A minibinder for a BsuPI domain-containing protein

The surface this binder covers is made mostly of loops, with a few strand residues beside them, and it mixes aromatic and aliphatic side chains with polar groups and accessible backbone. It belongs to the intracellular proteinase inhibitor BsuPI domain-containing protein of a Gemmatimonadaceae bacterium, and the sequence shown may be just one domain.

Target sequence: MSRSRALGALAIAALGCVACSDRSSSLTRTGASGSALAYAGVDGQTQSLSLPARGEAAAQRTSAGTPISVNLRVTPGLDAVTFELIANNGGDIRHELRFANGQEVDFVVRDERGRDVWTWSDGRLFTQPMRTHLLEQHESRDYEVALQDPLLHGTFVAIARFRSENHPVTTQVVFTLP

Starting minibinder, 78 residues: MAEFTADDVAEYREEARERGEELEIPVIFNGRPFRLYVRPDGSWRASDDDPFQEKTISAELSSAETLRAIAAILASFR

Co-folded model of the target and the binder:
């Protein structure tokens, strides 16, 4: 569960979290082909990409004027596509992350025609009170969700929104589904 | 992150029962605020104020079924 869960649960009363709340990271990665790189490489810049094994794609973007960076990684698997968003404080002092409500992130998959074919937050409920989190030097906050059993094939854009009020970031990456 | 889940349904249902009071639970759904209420008998109400709409959800549903019903009702209020 997310940490401070005791507090969040206190507010929402419940501790439980059905969804795939987060956490956790598995470590491996299985990189993908370079097709994702073709999108990112050319214009001005520069989202940093990690080179994936097969099918993976990733991008990173820094919030303007701050050392908060956000890395989006997309990992297609057999039965699901996993989306991981990691916010990191690369600076030398702590920073407070403020969120207007319990929805701290969102993820969207958009097809080549520009249509949003999946939005992670659709159909989900979040708490209404404002939230804050202190992100220490070099600390990261990790979010992971999955799109189960997509009946989708082809090339897509994954768009991730880090919905902090004081450190907003939107980043995106192209990925493919065979 | 503070997603409202089926475990929350179960825990609020128990809290309402223990306190003998209806509980009001403010939530965000698709970017809009709504209010949920859970009664001591385990039934829920989902409510919107603009325009006023309200629907009740049976206490007989499981926690997961209740969460799905809440989401379906809130989607219908859009």
């Amino acid at each position: 569960m997310s940490r401070s869960r005791a507090l969040g649960a206190l507010a929402i009363a419940a501790l439980g979290c059905v969804a795939c709340s987060d956490r956790s990271s598995s470590l491996t990665r299985t990189g993908a082909s370079g097709s994702a790189l073709a999108y990112a490489g050319v214009d001005g810049q520069t989202q940093s990409l990690s080179l994936p094994a097969r099918g993976e794609a990733a991008a990173q973007r820094t919030s303007a004027g701050t050392p908060i960076s956000v890395n989006l990684r997309v990992t297609p698997g057999l039965d699901a596509v996993t989306f991981e968003l990691i916010a990191n404080n690369g600076g030398d002092i702590r920073h407070e992350l403020r969120f207007a409500n319990g929805q701290e992130v969102d993820f969207v998959v958009r097809d080549e025609r520009g249509r949003d074919v999946w939005t992670w937050s659709d159909g989900r409920l979040f708490t209404q009170p404002m939230r804050t989190h202190l992100l220490e030097q070099h600390e990261s906050r990790d979010y992971e969700v999955a799109l189960q059993d997509p009946l989708l094939h082809g090339t897509f854009v994954a768009i991730a929104r880090f919905r902090s009020e004081n450190h907003p970031v939107t980043t995106q990456v192209v990925f493919t589904l065979p | 992150m503070a997603e409202f889940t089926a475990d929350d349904v179960a825990e609020y249902r128990e809290e309402a029962r223990e306190r003998g009071e209806e509980l009001e639970i403010p939530v965000i759904f698709n970017g809009r605020p709504f209010r949920l209420y859970v009664r001591p008998d385990g039934s829920w109400r989902a409510s919107d104020d603009d325009p006023f709409q309200e629907k009740t959800i049976s206490a007989e549903l499981s926690s997961a079924e209740t969460l799905r019903a809440i989401a379906a009702i809130l989607a219908s209020f859009r």

At the outset, binder M1 sits among target Q103, E104, V105, W120, F126 and Y143. Binder A2, E3 and F4 run along the target loop from R124 to T127, and the binder's first strand meets the same loop through P26 to F29. From the second helix, binder I70 and L74 touch target L125.

Every structure and outcome here is computed, and none is measured. Each variant is made from the working design, meaning the best so far, and is compared with it.

1. Q: What does E24->V do in the binder's first strand? A: It is predicted to be neutral. Neither glutamate nor valine holds a lasting contact with the target here. The pose shifts, with binder A2 gaining a backbone hydrogen bond to target T127 and binder V27 losing one to target Q128, changes that may offset each other. The starting sequence remains the working design.

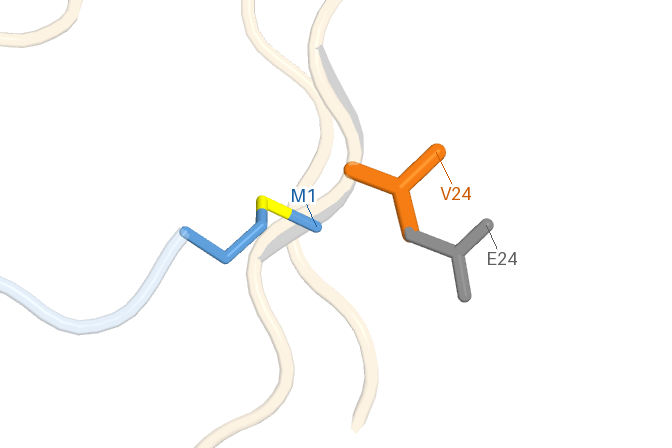
E24->V near target M1, with the old binder laid onto the new pose, the old side chain in gray, the new one in orange and the target residue in blue. Here and below, any dashes link polar atoms that lie close in one sampled model; only those that persist from model to model count as bonds in the text.

2. Q: How does E15->L, in the first helix, fare? A: Predicted affinity is essentially unchanged. Binder A2 gains a backbone hydrogen bond to target T127, but leucine, like the glutamate before it, finds no steady partner on the target. The replacement is not kept.

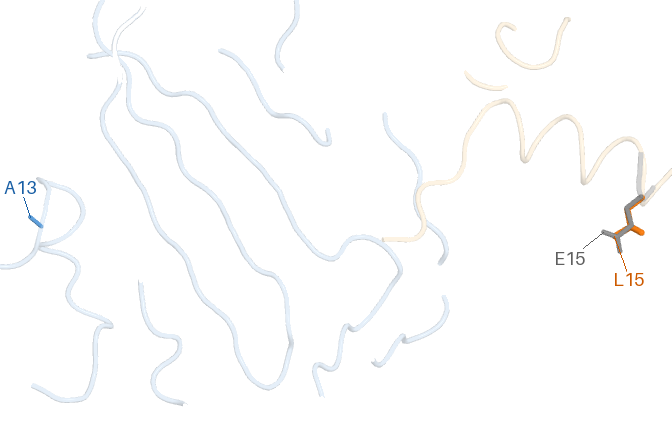
E15->L, shown with target A13.

3. Q: Does it matter if the second helix carries I70->L? A: The replacement is predicted to be harmless, though it brings no gain. Isoleucine rests against target L125, and leucine loses that contact as the pose shifts. This suggests that the contact contributes little. I70 stays.

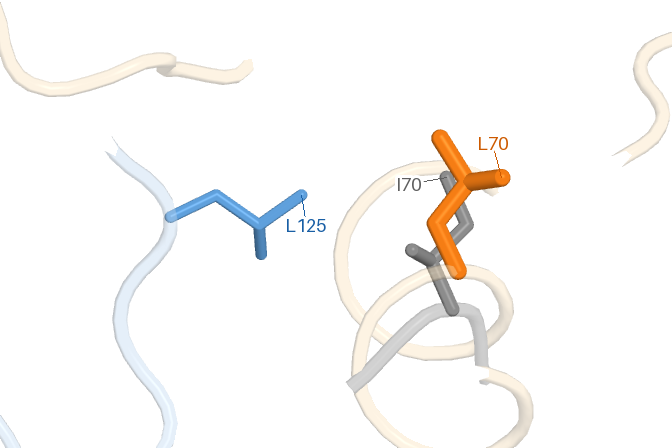
I70->L, shown with target L125.

4. Q: What follows from shortening a first-helix side chain with E11->A? A: The variant is level with the working design by the score. Alanine generally suits a helix, but neither residue engages the target in any lasting way, and E11 is retained.

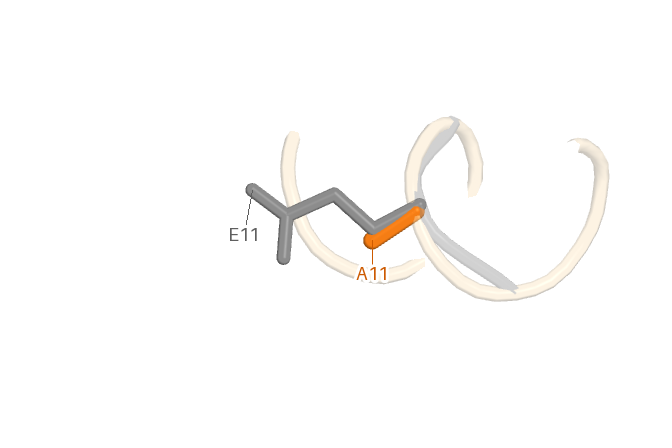
E11->A, with the old binder laid onto the new pose and no target residue near enough to draw.

5. Q: What about N30->Y, in the loop after the first strand? A: Predicted affinity increases. Asparagine only grazes target S121 to R124, whereas tyrosine lies against target D122 and G123 and hydrogen-bonds to the G123 backbone. Glycine leaves its backbone exposed, which plausibly suits a flat ring with a polar tip. The binder also repositions, gaining a backbone hydrogen bond from its A2 to target T127 and losing the one from its V27 to target Q128. Y30 enters the working design.

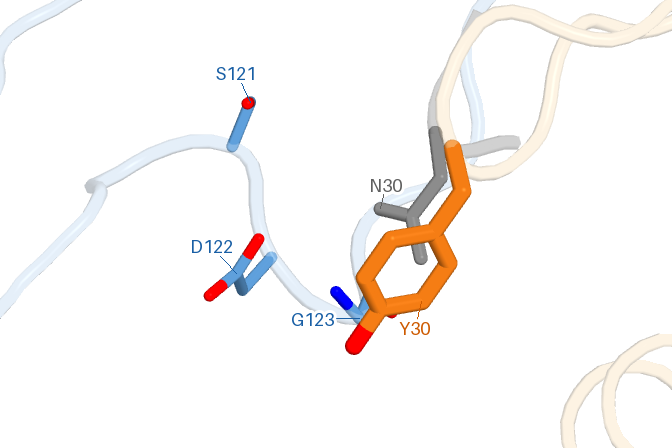
N30->Y, shown with target S121, D122 and G123.

6. Q: What happens when E3->R reverses a charge in the binder's N-terminal loop? A: This is predicted to be strongly deleterious. Glutamate lies against target R124 and F126 and forms a salt bridge with R124. Arginine touches target W120 and F126 but puts a positive charge close to R124, and binder M1 loses its packing against target E104. Trading attraction for repulsion is the likely cause, and E3 stays.

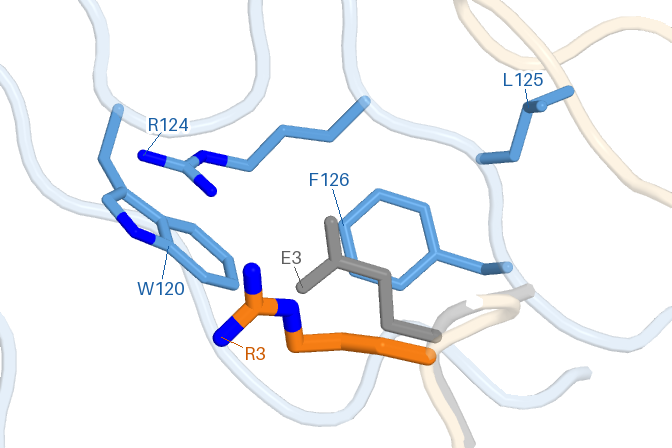
E3->R, shown with target W120, R124, L125 and F126.

7. Q: How does the second strand respond to F34->L? A: The predicted effect is neutral. Phenylalanine makes only glancing contact with target Q128, while leucine makes a backbone hydrogen bond to it. Binder V27 and P33 also gain contacts with Q128, and binder I28 with target F126, but binder P26 loses its backbone pairing with Q128. The rearrangement yields no net advantage, so F34 remains.

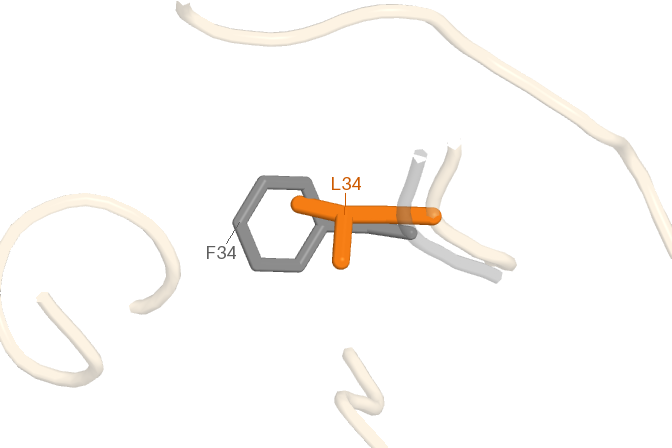
F34->L, with the old binder overlaid on the new pose and no target residue close enough to show.

8. Q: What should we expect of D8->S in the first helix? A: It is predicted to improve binding. Neither aspartate nor serine has a stable contact with the target, so the contacts do not explain the result. The pose does shift, and the effect may be indirect. S8 joins Y30 in the working design.

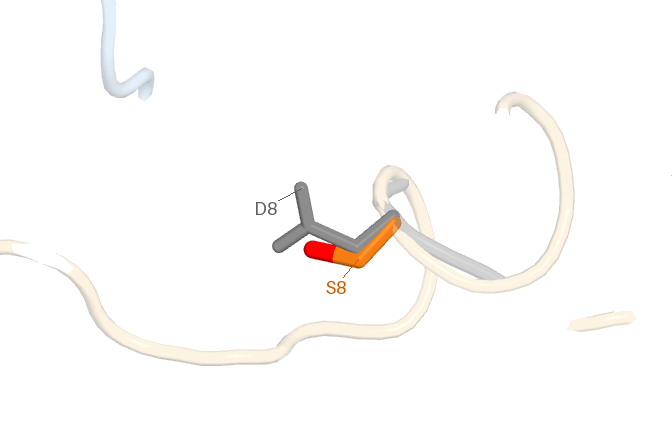
D8->S, with the old binder laid onto the new pose and no target residue within drawing range.

9. Q: Suppose the first strand receives a charge through V27->R. What then? A: Predicted affinity decreases sharply. Valine sits against target L125. Arginine extends over target L125, F126 and T127 and makes a backbone hydrogen bond to Q128, while binder I70 gains contact with L125. However, the shifted pose loses backbone hydrogen bonds from binder A2 to target T127 and from binder P26 to target Q128. A long, charged side chain probably disturbs the fit beside the target's leucine. V27 is kept.

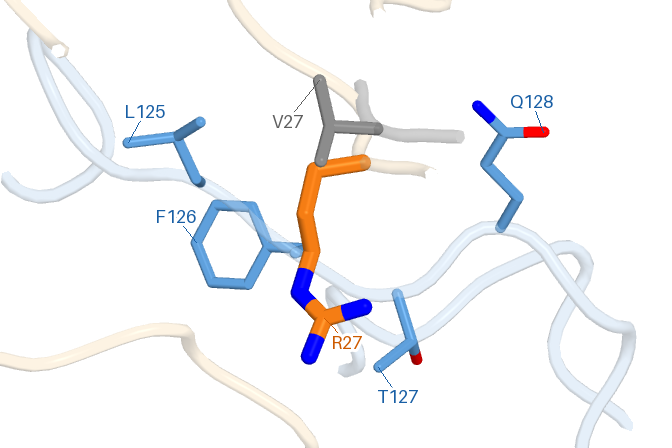
V27->R, shown with target L125, F126, T127 and Q128.

10. Q: And one position along, with I28->R? A: The variant is far inferior by the score and is set aside. Both residues touch target N101 and Q128 and pair with the backbone of target F126, so the contacts alone give no explanation. The pose moves, perhaps because flexible arginine supports the strand less well than beta-branched isoleucine.

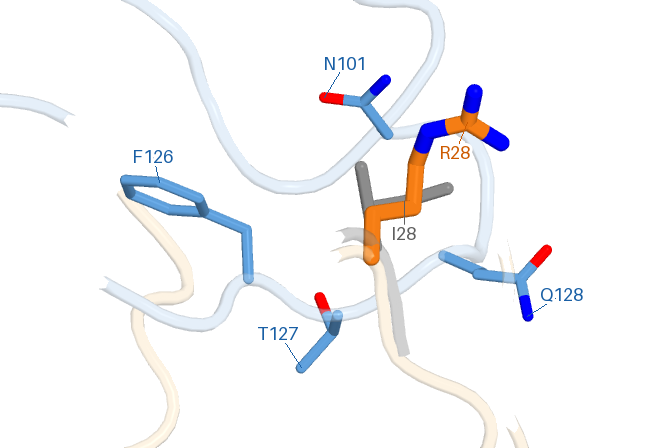
I28->R, shown with target N101, F126, T127 and Q128.

11. Q: What does V27->P do to this strand? A: It is predicted to impair binding. Proline gives up valine's contact with target L125 and instead meets target Q128, pairing with its backbone. The neighbors change partners too: binder P26 leaves Q128, binder I28 moves from target N101 to L125, and binder F29 reaches target N101 and Q103. Proline has a constrained backbone and no amide hydrogen, and it appears to push the strand out of alignment. Valine stays.

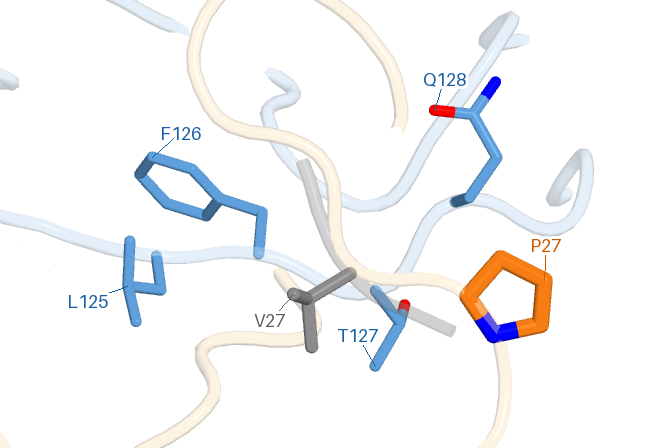
V27->P, shown with target L125 through Q128.

12. Q: How does a negative charge, I28->E, compare with the working design? A: It is predicted to be very harmful. Glutamate keeps isoleucine's contacts with target N101 and Q128 and the backbone pairing with target F126, though in an altered pose. Since both charges fare badly, the loss of a hydrophobic, branched side chain is a likelier cause than the sign of the charge. I28 remains.

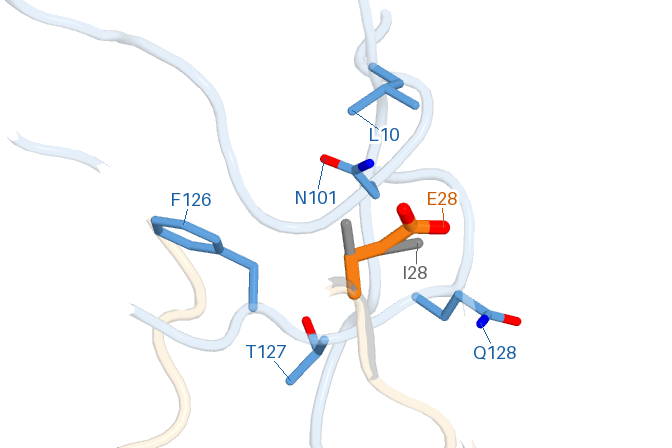
I28->E, with the old binder laid onto the new pose, shown with target L10, N101, F126, T127 and Q128.

13. Q: What comes of adding one carbon with V27->L? A: Predicted affinity stays about the same. Leucine preserves the contact with target L125 and also reaches T127 as the pose adjusts. Set beside arginine and proline, this suggests that the position suits an aliphatic residue with an ordinary backbone. The working design keeps valine.

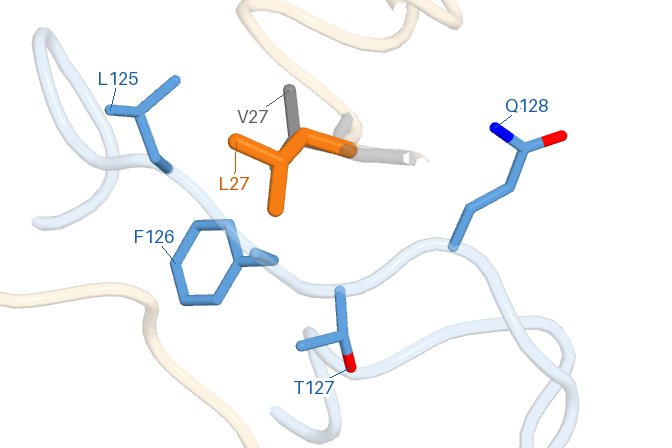
V27->L, shown with target L125, F126, T127 and Q128.

14. Q: Back in the N-terminal loop, what is the effect of A2->L? A: The replacement is predicted to be deleterious. Like alanine, leucine makes backbone hydrogen bonds with target G102 and T127 and lies against T127 and R131. No lost contact accounts for the outcome, but the pose shifts, and the extra bulk may fit awkwardly where the backbones run close together. A2 is retained.

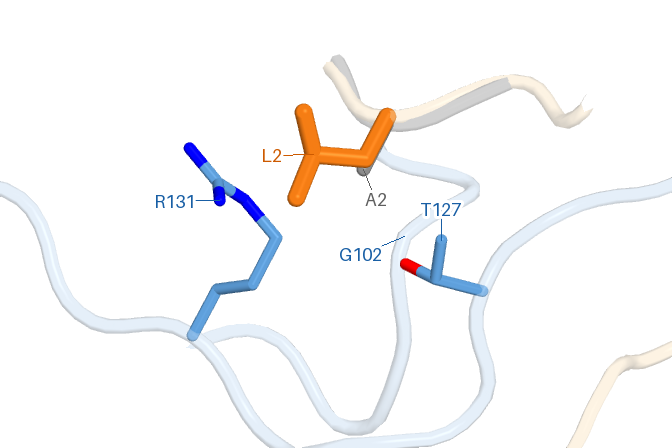
A2->L, with the old binder overlaid on the new pose, shown with target G102, T127 and R131.

15. Q: What if I28->L merely moves the branch point of a side chain? A: That variant is inferior by the score, although less so than the charged ones at this position. Contacts with target N101, F126 and Q128 persist. As the binder resettles, its V27 gains a backbone hydrogen bond to target Q128 and its M1 loses touch with target Y143. Hydrophobicity alone seems insufficient, and isoleucine's shape probably matters too. I28 stays.

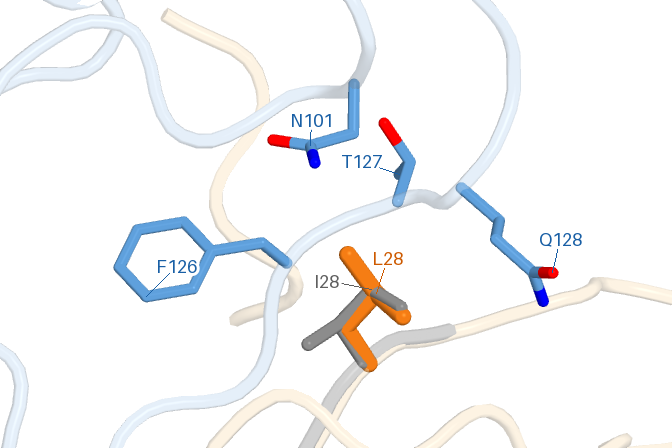
I28->L, with the old binder laid onto the new pose, shown with target N101, F126, T127 and Q128.

16. Q: Where does P26->G, also in the first strand, lead? A: It is predicted to be beneficial. Proline both touches target Q128 and pairs with its backbone, while glycine keeps only the pairing. No added contact at this position explains the gain, but a more flexible backbone may let the strand meet the target with less strain. G26 is carried into the working design.

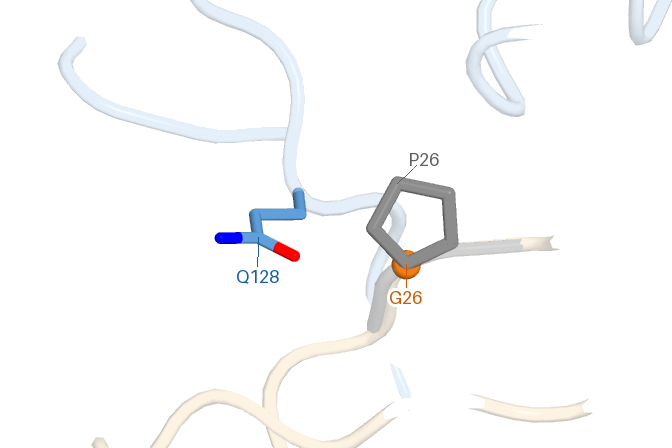
P26->G, with the old binder laid onto the new pose, shown with target Q128.

The best design overall carries D8->S/P26->G/N30->Y. It is far superior to the start by the score, and its interface is predicted with confidence.

Final sequence: MAEFTADSVAEYREEARERGEELEIGVIFYGRPFRLYVRPDGSWRASDDDPFQEKTISAELSSAETLRAIAAILASFR

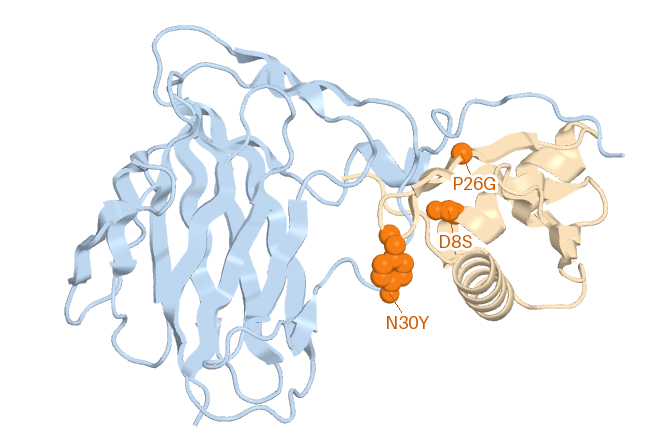
The whole final complex, with the target in pale blue, the binder in pale orange and the side chains that differ from the start as orange spheres.

What, then, does this target want? The predictions favor a binder that follows the target loop from D122 to Q128 with backbone hydrogen bonds. Binder A2 pairs with target G102 and T127, binder F4 with target L125, binder G26 with target Q128, and binder I28 with target F126. In the final model, binder E22 and E24 also pair with target R5, and E22 hydrogen-bonds to target S4, though no variant isolates the value of these bonds.

Among binder side chains, the predictions favor small alanine at position 2, glutamate at 3 opposite target R124, glycine over proline at 26, valine or leucine at 27, isoleucine at 28, and tyrosine at 30 against target D122 and G123. Serine is preferred to aspartate at 8 for reasons the contacts leave open. Binder M1 lies against target V105, W120, F126 and Y143, and binder F4 and F29 cover target L125. These hydrophobic contacts look worth keeping, but no replacement tests them.

The predictions disfavor a positive charge at binder position 3, leucine's bulk at 2, arginine or proline at 27, and either charge or even leucine at 28. They also favor preserving the fit along the target loop over simply touching more of it.